The starting design was a nanobody (VHH) that sat against a DUF1499 domain-containing protein from Acidimicrobiales, using all three CDRs and part of its framework.

Target sequence: MRLDPCPSSPNCVCSQDDPSDSQHYIEPLEYDGPAETAVNVIASVIESSTGAVISSRTVDRVDAVFTTRFFRFKDDVSFLVDTETKKIHFRSASRVGKSDLGANRKRLSALLPKIKAKL

Starting nanobody: QVQLVESGGGSVQAGGSLRLSCAASGNTSSIIEIGWFRQAPGKEREGVAALDKRFDITYYADSVKGRFTVSLDNAKNTVYLQMNSLKPEDTALYYCAADLGRYRNYNGPGGGIDYWGQGTQVTVSA

In silico complex, binder last:
């Protein structure tokens, strides 16, 4: 497990959290083909997203920071490509410890279909 | 170009409600985030509420959460701020604002909001 579990606060979702924790759990994506292609697709989708900056990229991981326009809140988004299970795992969490009103889940729900369509 | 015109400001007693409107015109399809700032005399301008049109996400300042609601009528290109349970500390000039994502890096020079309305006054008496 290479993604940090979510804290108790509601402003986090993670696909490696306990599936019974419906507040924090989000289902991972499955992928076929080379992991390198998956990483490139993830990076491409993030780079096309206004307000997002890739902060780190490795052979199996992409980390990005999304900054909201009005309030300048920063959300950390991580993608991890698992070659053993053929799954893309992800975590999205707010840096500020207040309720996000579902923002982290909504952001991933908008990004994941774009990633899947290019896989 | 985007133009923003606010209306709905006024005076109300504490505990009352007001609804602000902001009609957007021009290149409105390019707006990625729209919402409200306010500025009380002698204070810095602060964000109040915003709607991210890309993800359908709303954001609120902690001081207004649970009392204020931002919404958008796409057919009219009008954003609203419903203000309930108003307090004297909500007294301010309220600005509609829109951002088109002109700058990719929020932390650099020019990372500000692209368009502003002229403001509408809200006064809440004890």
């Amino acid at each position: 497990m290479r993604l940090d579990p979510c804290p108790s606060s509601p402003n986090c979702v993670c696909s490696q959290d306990d599936p019974s924790d419906s507040q924090h759990y989000i289902e991972p994506l499955e992928y076929d083909g080379p992991a390198e292609t998956a990483v490139n697709v993830i990076a491409s989708v993030i780079e096309s997203s206004t307000g997002a900056v890739i902060s780190s990229r490795t052979v199996d991981r992409v980390d990005a920071v999304f900054t909201t326009r009005f309030f300048r809140f920063k959300d950390d988004v991580s993608f991890l490509v698992d070659t053993e299970t053929k799954k893309i795992h992800f975590r999205s969490a707010s840096r500020v410890g207040k309720s996000d009103l579902g923002a982290n889940r909504k952001r991933l729900s908008a990004l994941l279909p774009k990633i899947k369509a290019k896989l | 170009q985007v133009q923003l015109v606010e209306s709905g400001g006024g005076s109300v007693q504490a505990g009352g409600s007001l609804r602000l409107s902001c009609a957007a015109s021009g290149n409105t399809s390019s707006i990625i985030e729209i919402g409200w700032f306010r500025q009380a005399p002698g204070k810095e301008r602060e964000g109040v509420a915003a709607l991210d049109k890309r993800f359908d996400i709303t954001y609120y300042a902690d001081s207004v959460k649970g009392r204020f609601t931002v919404s958008l009528d796409n057919a009219k290109n009008t954003v609203y701020l419903q203000m309930n349970s108003l307090k004297p500390e909500d007294t301010a000039l309220y600005y509609c604002a829109a951002d088109l994502g002109r700058y990719r890096n929020y932390n650099g020079p020019g990372g500000g909001i692209d368009y502003w309305g002229q403001g509408t006054q809200v006064t809440v008496s004890a």

Numbering runs sequentially along each chain, not by an antibody scheme. A target loop placed F70 among binder residues E33, F37, A50, A97 and I113, while the neighbouring target R69 formed a salt bridge with binder D99. In CDR2, F55 and I57 lay against the target helix carrying A103, K106, R107 and A110. Every structure and effect on binding described here was computed, not measured.

## Variant 1: G35P

Binding-wise, the G35P variant was predicted to be severely impaired. Binder G35 had only grazed target F70, and with proline the complex could not be modelled reliably. Proline adds bulk and removes a backbone NH, so it may have crowded F70 or distorted the nanobody.

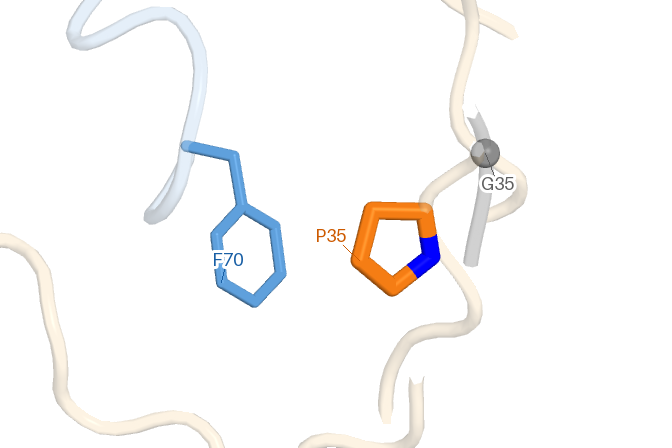
G35P beside target F70, with the old residue in gray, the new one in orange and the target in blue. The close-ups each come from a single predicted structure, whose polar contacts are dashed; the text counts only contacts that most of the models share.

## Variant 2: D99E/Y106W

The binder with D99E/Y106W was predicted to fall far short of the starting design. Binder D99 had paired with target R69, and binder Y106 had rested on target R69 and R72. No dependable pose emerged. Both replacements were larger and may have fitted poorly around R69, but neither was tested alone.

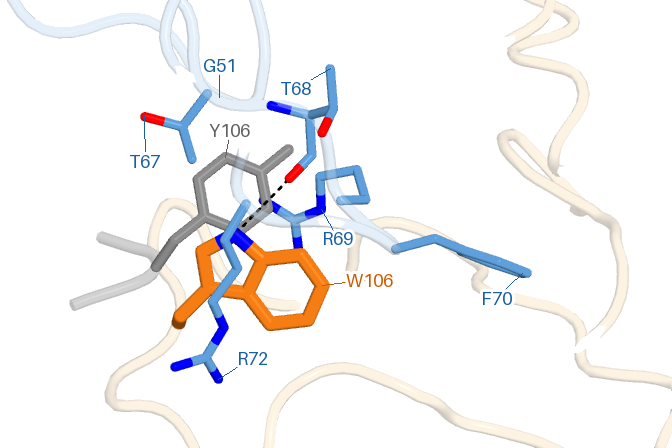
Y106W with target G51, T67, T68, R69, F70 and R72.

## Variant 3: I57R/Y106R

For predicted binding, I57R/Y106R was very harmful. Binder I57 had contacted target A103 and K106, while binder Y106 had lain against target arginines. Adding positive charge beside these basic residues plausibly caused repulsion, though there was no trustworthy pose to check.

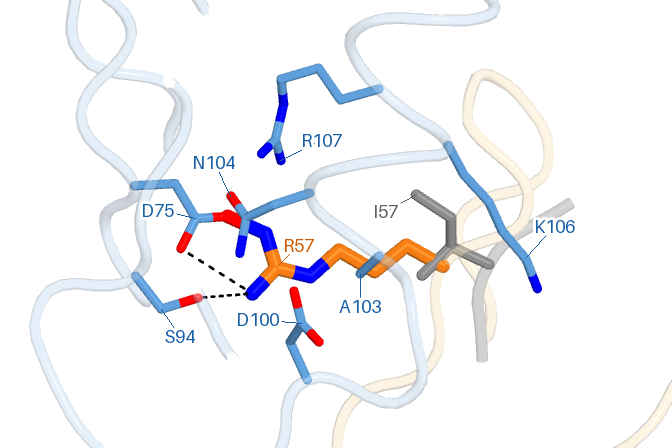
I57R among target residues including A103, K106 and R107.

## Variant 4: E33S/P109S

Modelled binding was impaired in the E33S/P109S variant. Serine kept the contact with target F70 but lost the glutamate's packing on target R69 and hydrogen bond to its backbone. Binder Y106 also left target R72. Binder position 109 had no lasting contact either way, making E33S the likelier cause, although losing a proline could have altered CDR3.

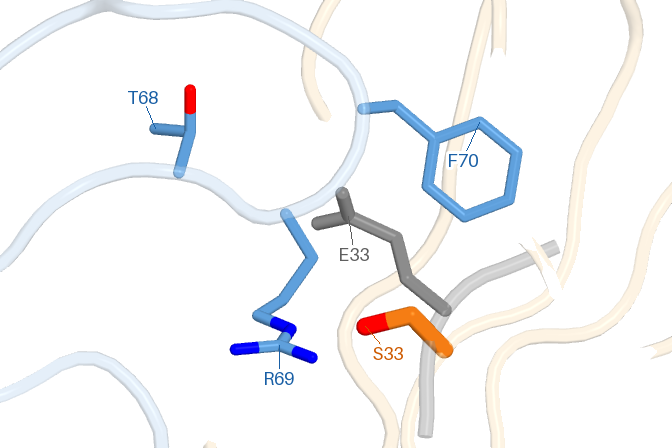
E33S beside target T68, R69 and F70.

## Variant 5: E33D/Y106R

The binder with E33D/Y106R underperformed the starting design in the prediction, and its placement was uncertain. Aspartate may have been too short to reach the target R69 backbone as glutamate had, and the new arginine may have been repelled by target R69 and R72.

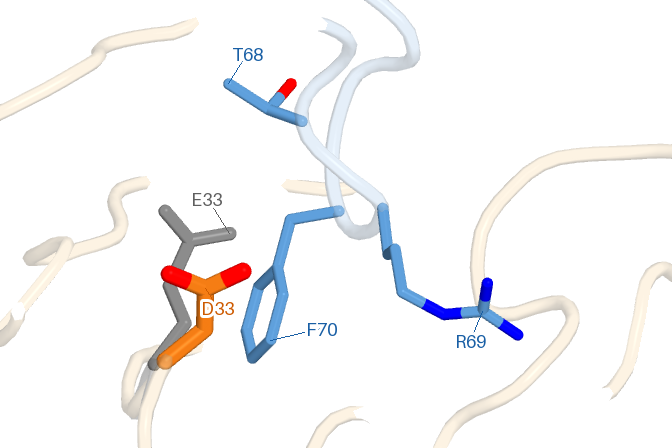
E33D with target T68, R69 and F70.

## Variant 6: R54E

For computed binding to the target, R54E was beneficial. Like the arginine, glutamate hydrogen-bonded to the backbone of target T50, and it also settled against target S49. That added contact may have helped, as may a negative charge facing a generally basic site. R54E was carried forward.

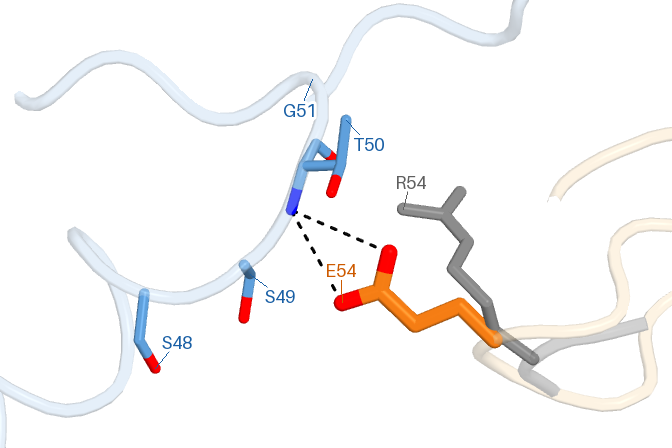
R54E next to target S48, S49, T50 and G51.

## Variant 7: I32E

Predicted binding was essentially unchanged in the I32E variant. Isoleucine had touched target T50 and R69, whereas glutamate packed against T50 and hydrogen-bonded to it. The new bond perhaps offset the lost R69 contact. The replacement was not kept.

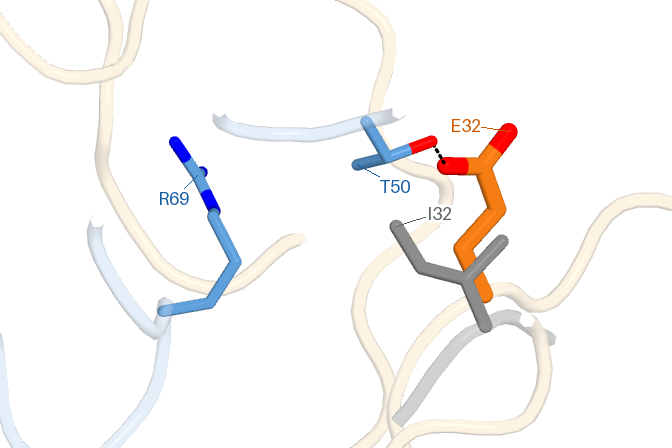
I32E near target T50 and R69.

## Variant 8: Y106F/I113L

The binder with Y106F/I113L was predicted to underperform the best design so far. There, binder Y106 packed against target T68, R69 and R72 and hydrogen-bonded to the R69 backbone. Phenylalanine lost that bond and the T68 contact, though its backbone still bonded to R72. Binder L113 met target F70 as isoleucine had. The missing hydroxyl was a reasonable suspect, but leucine's different shape could also have mattered.

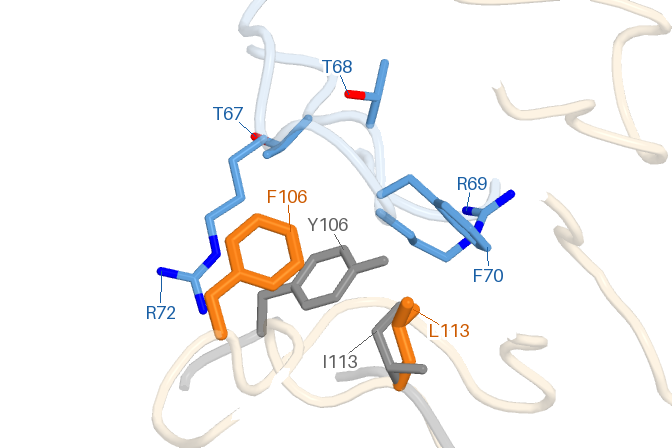
Y106F/I113L with target T67, T68, R69, F70 and R72, the old binder superimposed on the new pose.

## Variant 9: I57T

For modelled binding, I57T was harmful. In the best design so far, isoleucine reached target A103, K106 and R107. Threonine lost R107, while binder Y59 picked up target A103. This exchange alone did not clearly explain the decline.

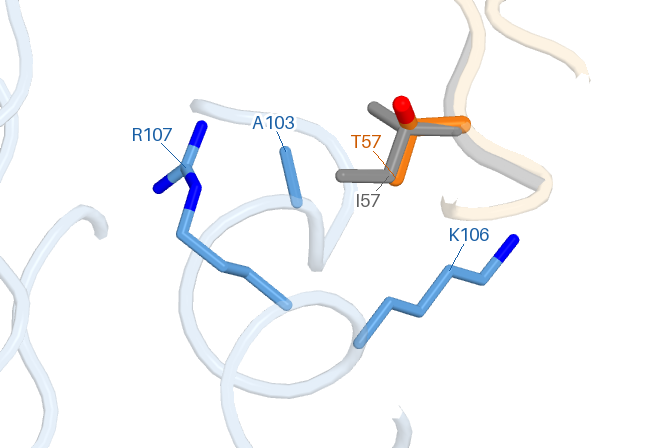
I57T against target A103, K106 and R107.

## Variant 10: I32V/R104K

Binding-wise, the I32V/R104K variant was predicted to be improved. Valine kept target T50 but no longer reached target R69, and lysine preserved the arginine's hydrogen bond to the backbone of target E47. Binder K65 lost a bond to the backbone of target S99. These changes offered no obvious reason for the gain, and both replacements were carried forward.

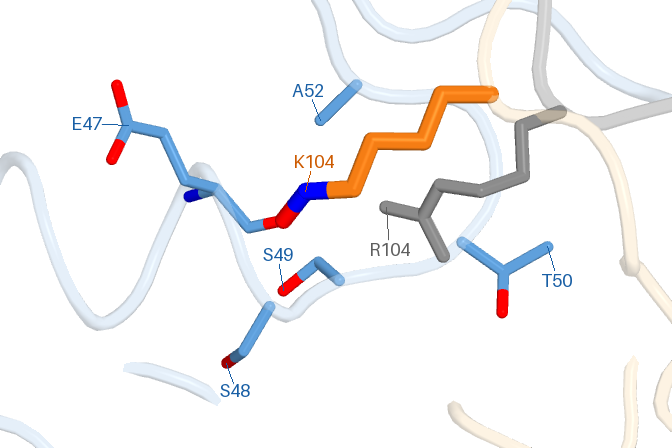
R104K with target E47, S48, S49, T50 and A52.

## Variant 11: G35E/I113V

The binder with G35E/I113V fell far below the best design so far in predicted binding. Glutamate pressed on target F70, which glycine had only brushed, while valine lost isoleucine's hold on that ring. Binder E33 lost its hydrogen bonds to the target R69 and F70 backbone, and binder V32 left target T50. A carboxylate in this hydrophobic pocket and a shorter side chain lining it could both have been costly.

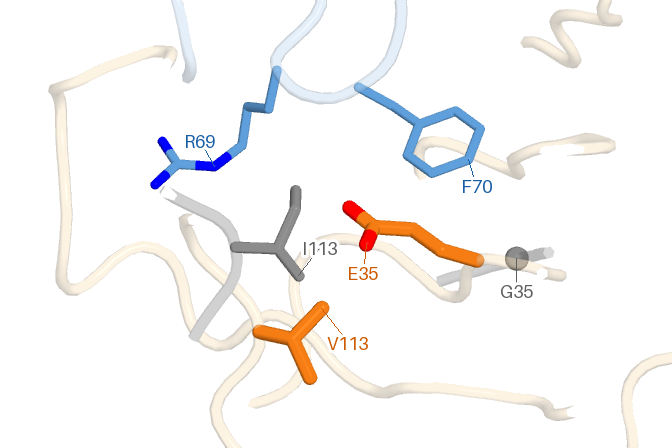
G35E/I113V around target R69 and F70.

## Variant 12: G35F

For binding to the target, G35F was computed to be very harmful. Phenylalanine packed against target R69 and F70 where glycine had made little contact, but again binder E33 lost its bonds to their backbone and binder V32 left target T50. This single replacement suggested that glycine left room for the target loop to seat properly.

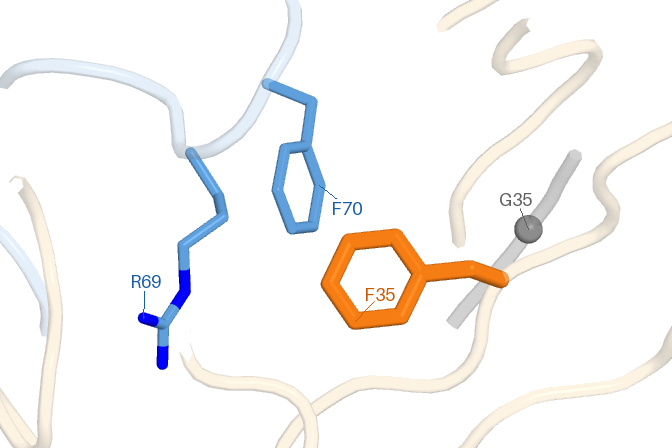
G35F beside target R69 and F70.

## Variant 13: G35Y/A97W

Predicted binding was badly impaired in the G35Y/A97W variant. Tyrosine contacted target F70 and F71, and tryptophan added target R69 to alanine's F70 contact. Binder D114 even gained a salt bridge with R69. However, binder E33 lost its packing and hydrogen bond there, and binder V32 lost target T50. The large rings probably displaced the loop.

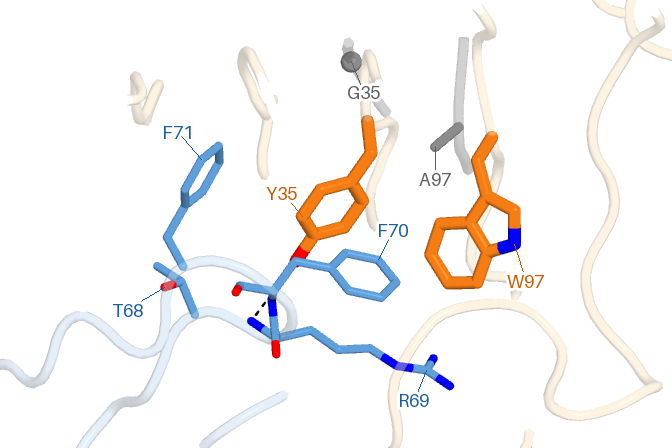
G35Y/A97W with target T68, R69, F70 and F71.

## Variant 14: F55E

The binder with F55E was predicted to trail the best design so far by a wide margin. Phenylalanine had covered target F66, R107, A110 and L111, and glutamate gave no credible pose. Despite the nearby arginine, this largely nonpolar patch seemed to need a hydrophobic partner.

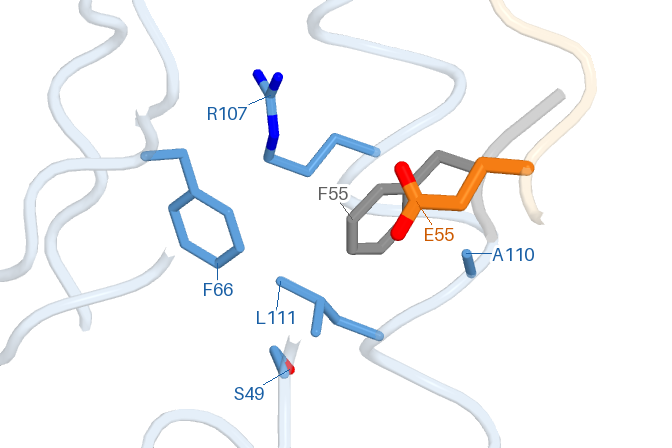
F55E with target S49, F66, R107, A110 and L111.

## Variant 15: V32I/A98D

For expected binding, V32I/A98D was harmful. The restored isoleucine touched target T50 as valine had, and aspartate, like alanine, hardly reached target F70. Elsewhere, binder A50 lost F70 and binder E54 lost its packing and hydrogen bond with target S49. The effect looked indirect and could not be assigned to either replacement.

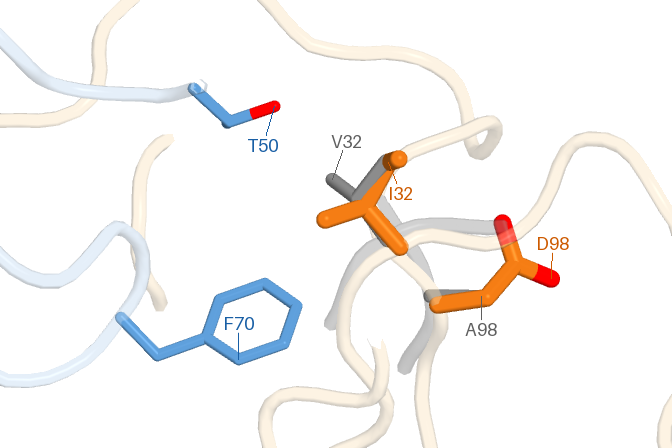
V32I/A98D near target T50 and F70.

## Variant 16: I57S/N105I

Modelled binding was improved in the I57S/N105I variant. Serine kept target A103 but gave up target K106 and R107. Binder Y59 gained A103 and lost its hydrogen bond to R107, while binder A61 gained target F71. Binder position 105 made no persistent contact before or after. Since threonine at 57 had been unfavourable, a simple preference for small polar residues did not fit, and the cause remained unclear. Both replacements were kept.

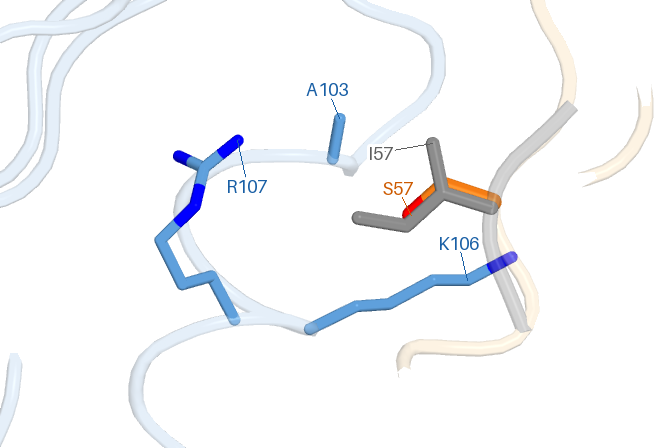
I57S beside target A103, K106 and R107.

## Variant 17: D56G

The binder with D56G roughly matched the best design so far in predicted binding. The aspartate's backbone had hydrogen-bonded to target K106, which glycine only skimmed, so that bond apparently contributed little. D56 was retained.

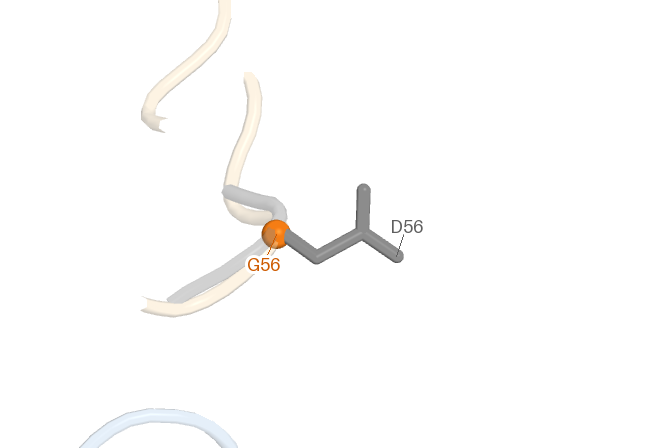
D56G, with no target residue close enough to be drawn.

## The overall best design

The best design was variant 16, carrying I32V/R54E/I57S/R104K/N105I. It was predicted to bind far better than the start, with a confidently modelled interface.

Final nanobody: QVQLVESGGGSVQAGGSLRLSCAASGNTSSIVEIGWFRQAPGKEREGVAALDKEFDSTYYADSVKGRFTVSLDNAKNTVYLQMNSLKPEDTALYYCAADLGRYKIYNGPGGGIDYWGQGTQVTVSA

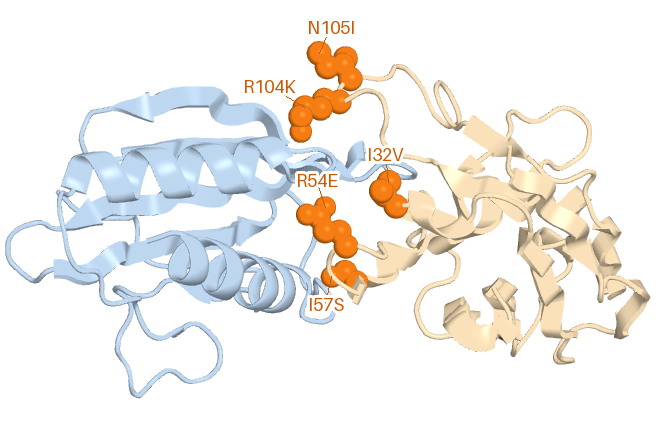
The final complex, with the target pale blue, the binder pale orange and the I32V/R54E/I57S/R104K/N105I side chains as orange spheres.

## What this target wants

The predictions favoured an open hydrophobic pocket for target F70, lined by binder F37, A50, A97 and I113, with glycine at 35. Around it, binder E33 bonded to the loop's backbone, D99 paired with target R69, and binder Y106 lay on target R69 and R72. Binder Y59 covered target T68, F71 and F73.

Beyond that loop, they favoured hydrophobic binder F55 on the patch around target F66 and L111, and glutamate over arginine at binder 54, beside target S49 and T50. Binder K104 bonded to the target backbone at E47, S49 and A52, although it, V32, S57 and I105 were supported only as paired replacements.

The clearest things to avoid were filling the space at binder 35 and putting an acid at 55. With less certainty, the predictions also argued against shortening binder E33, replacing binder Y106, or adding arginines opposite the target's basic residues.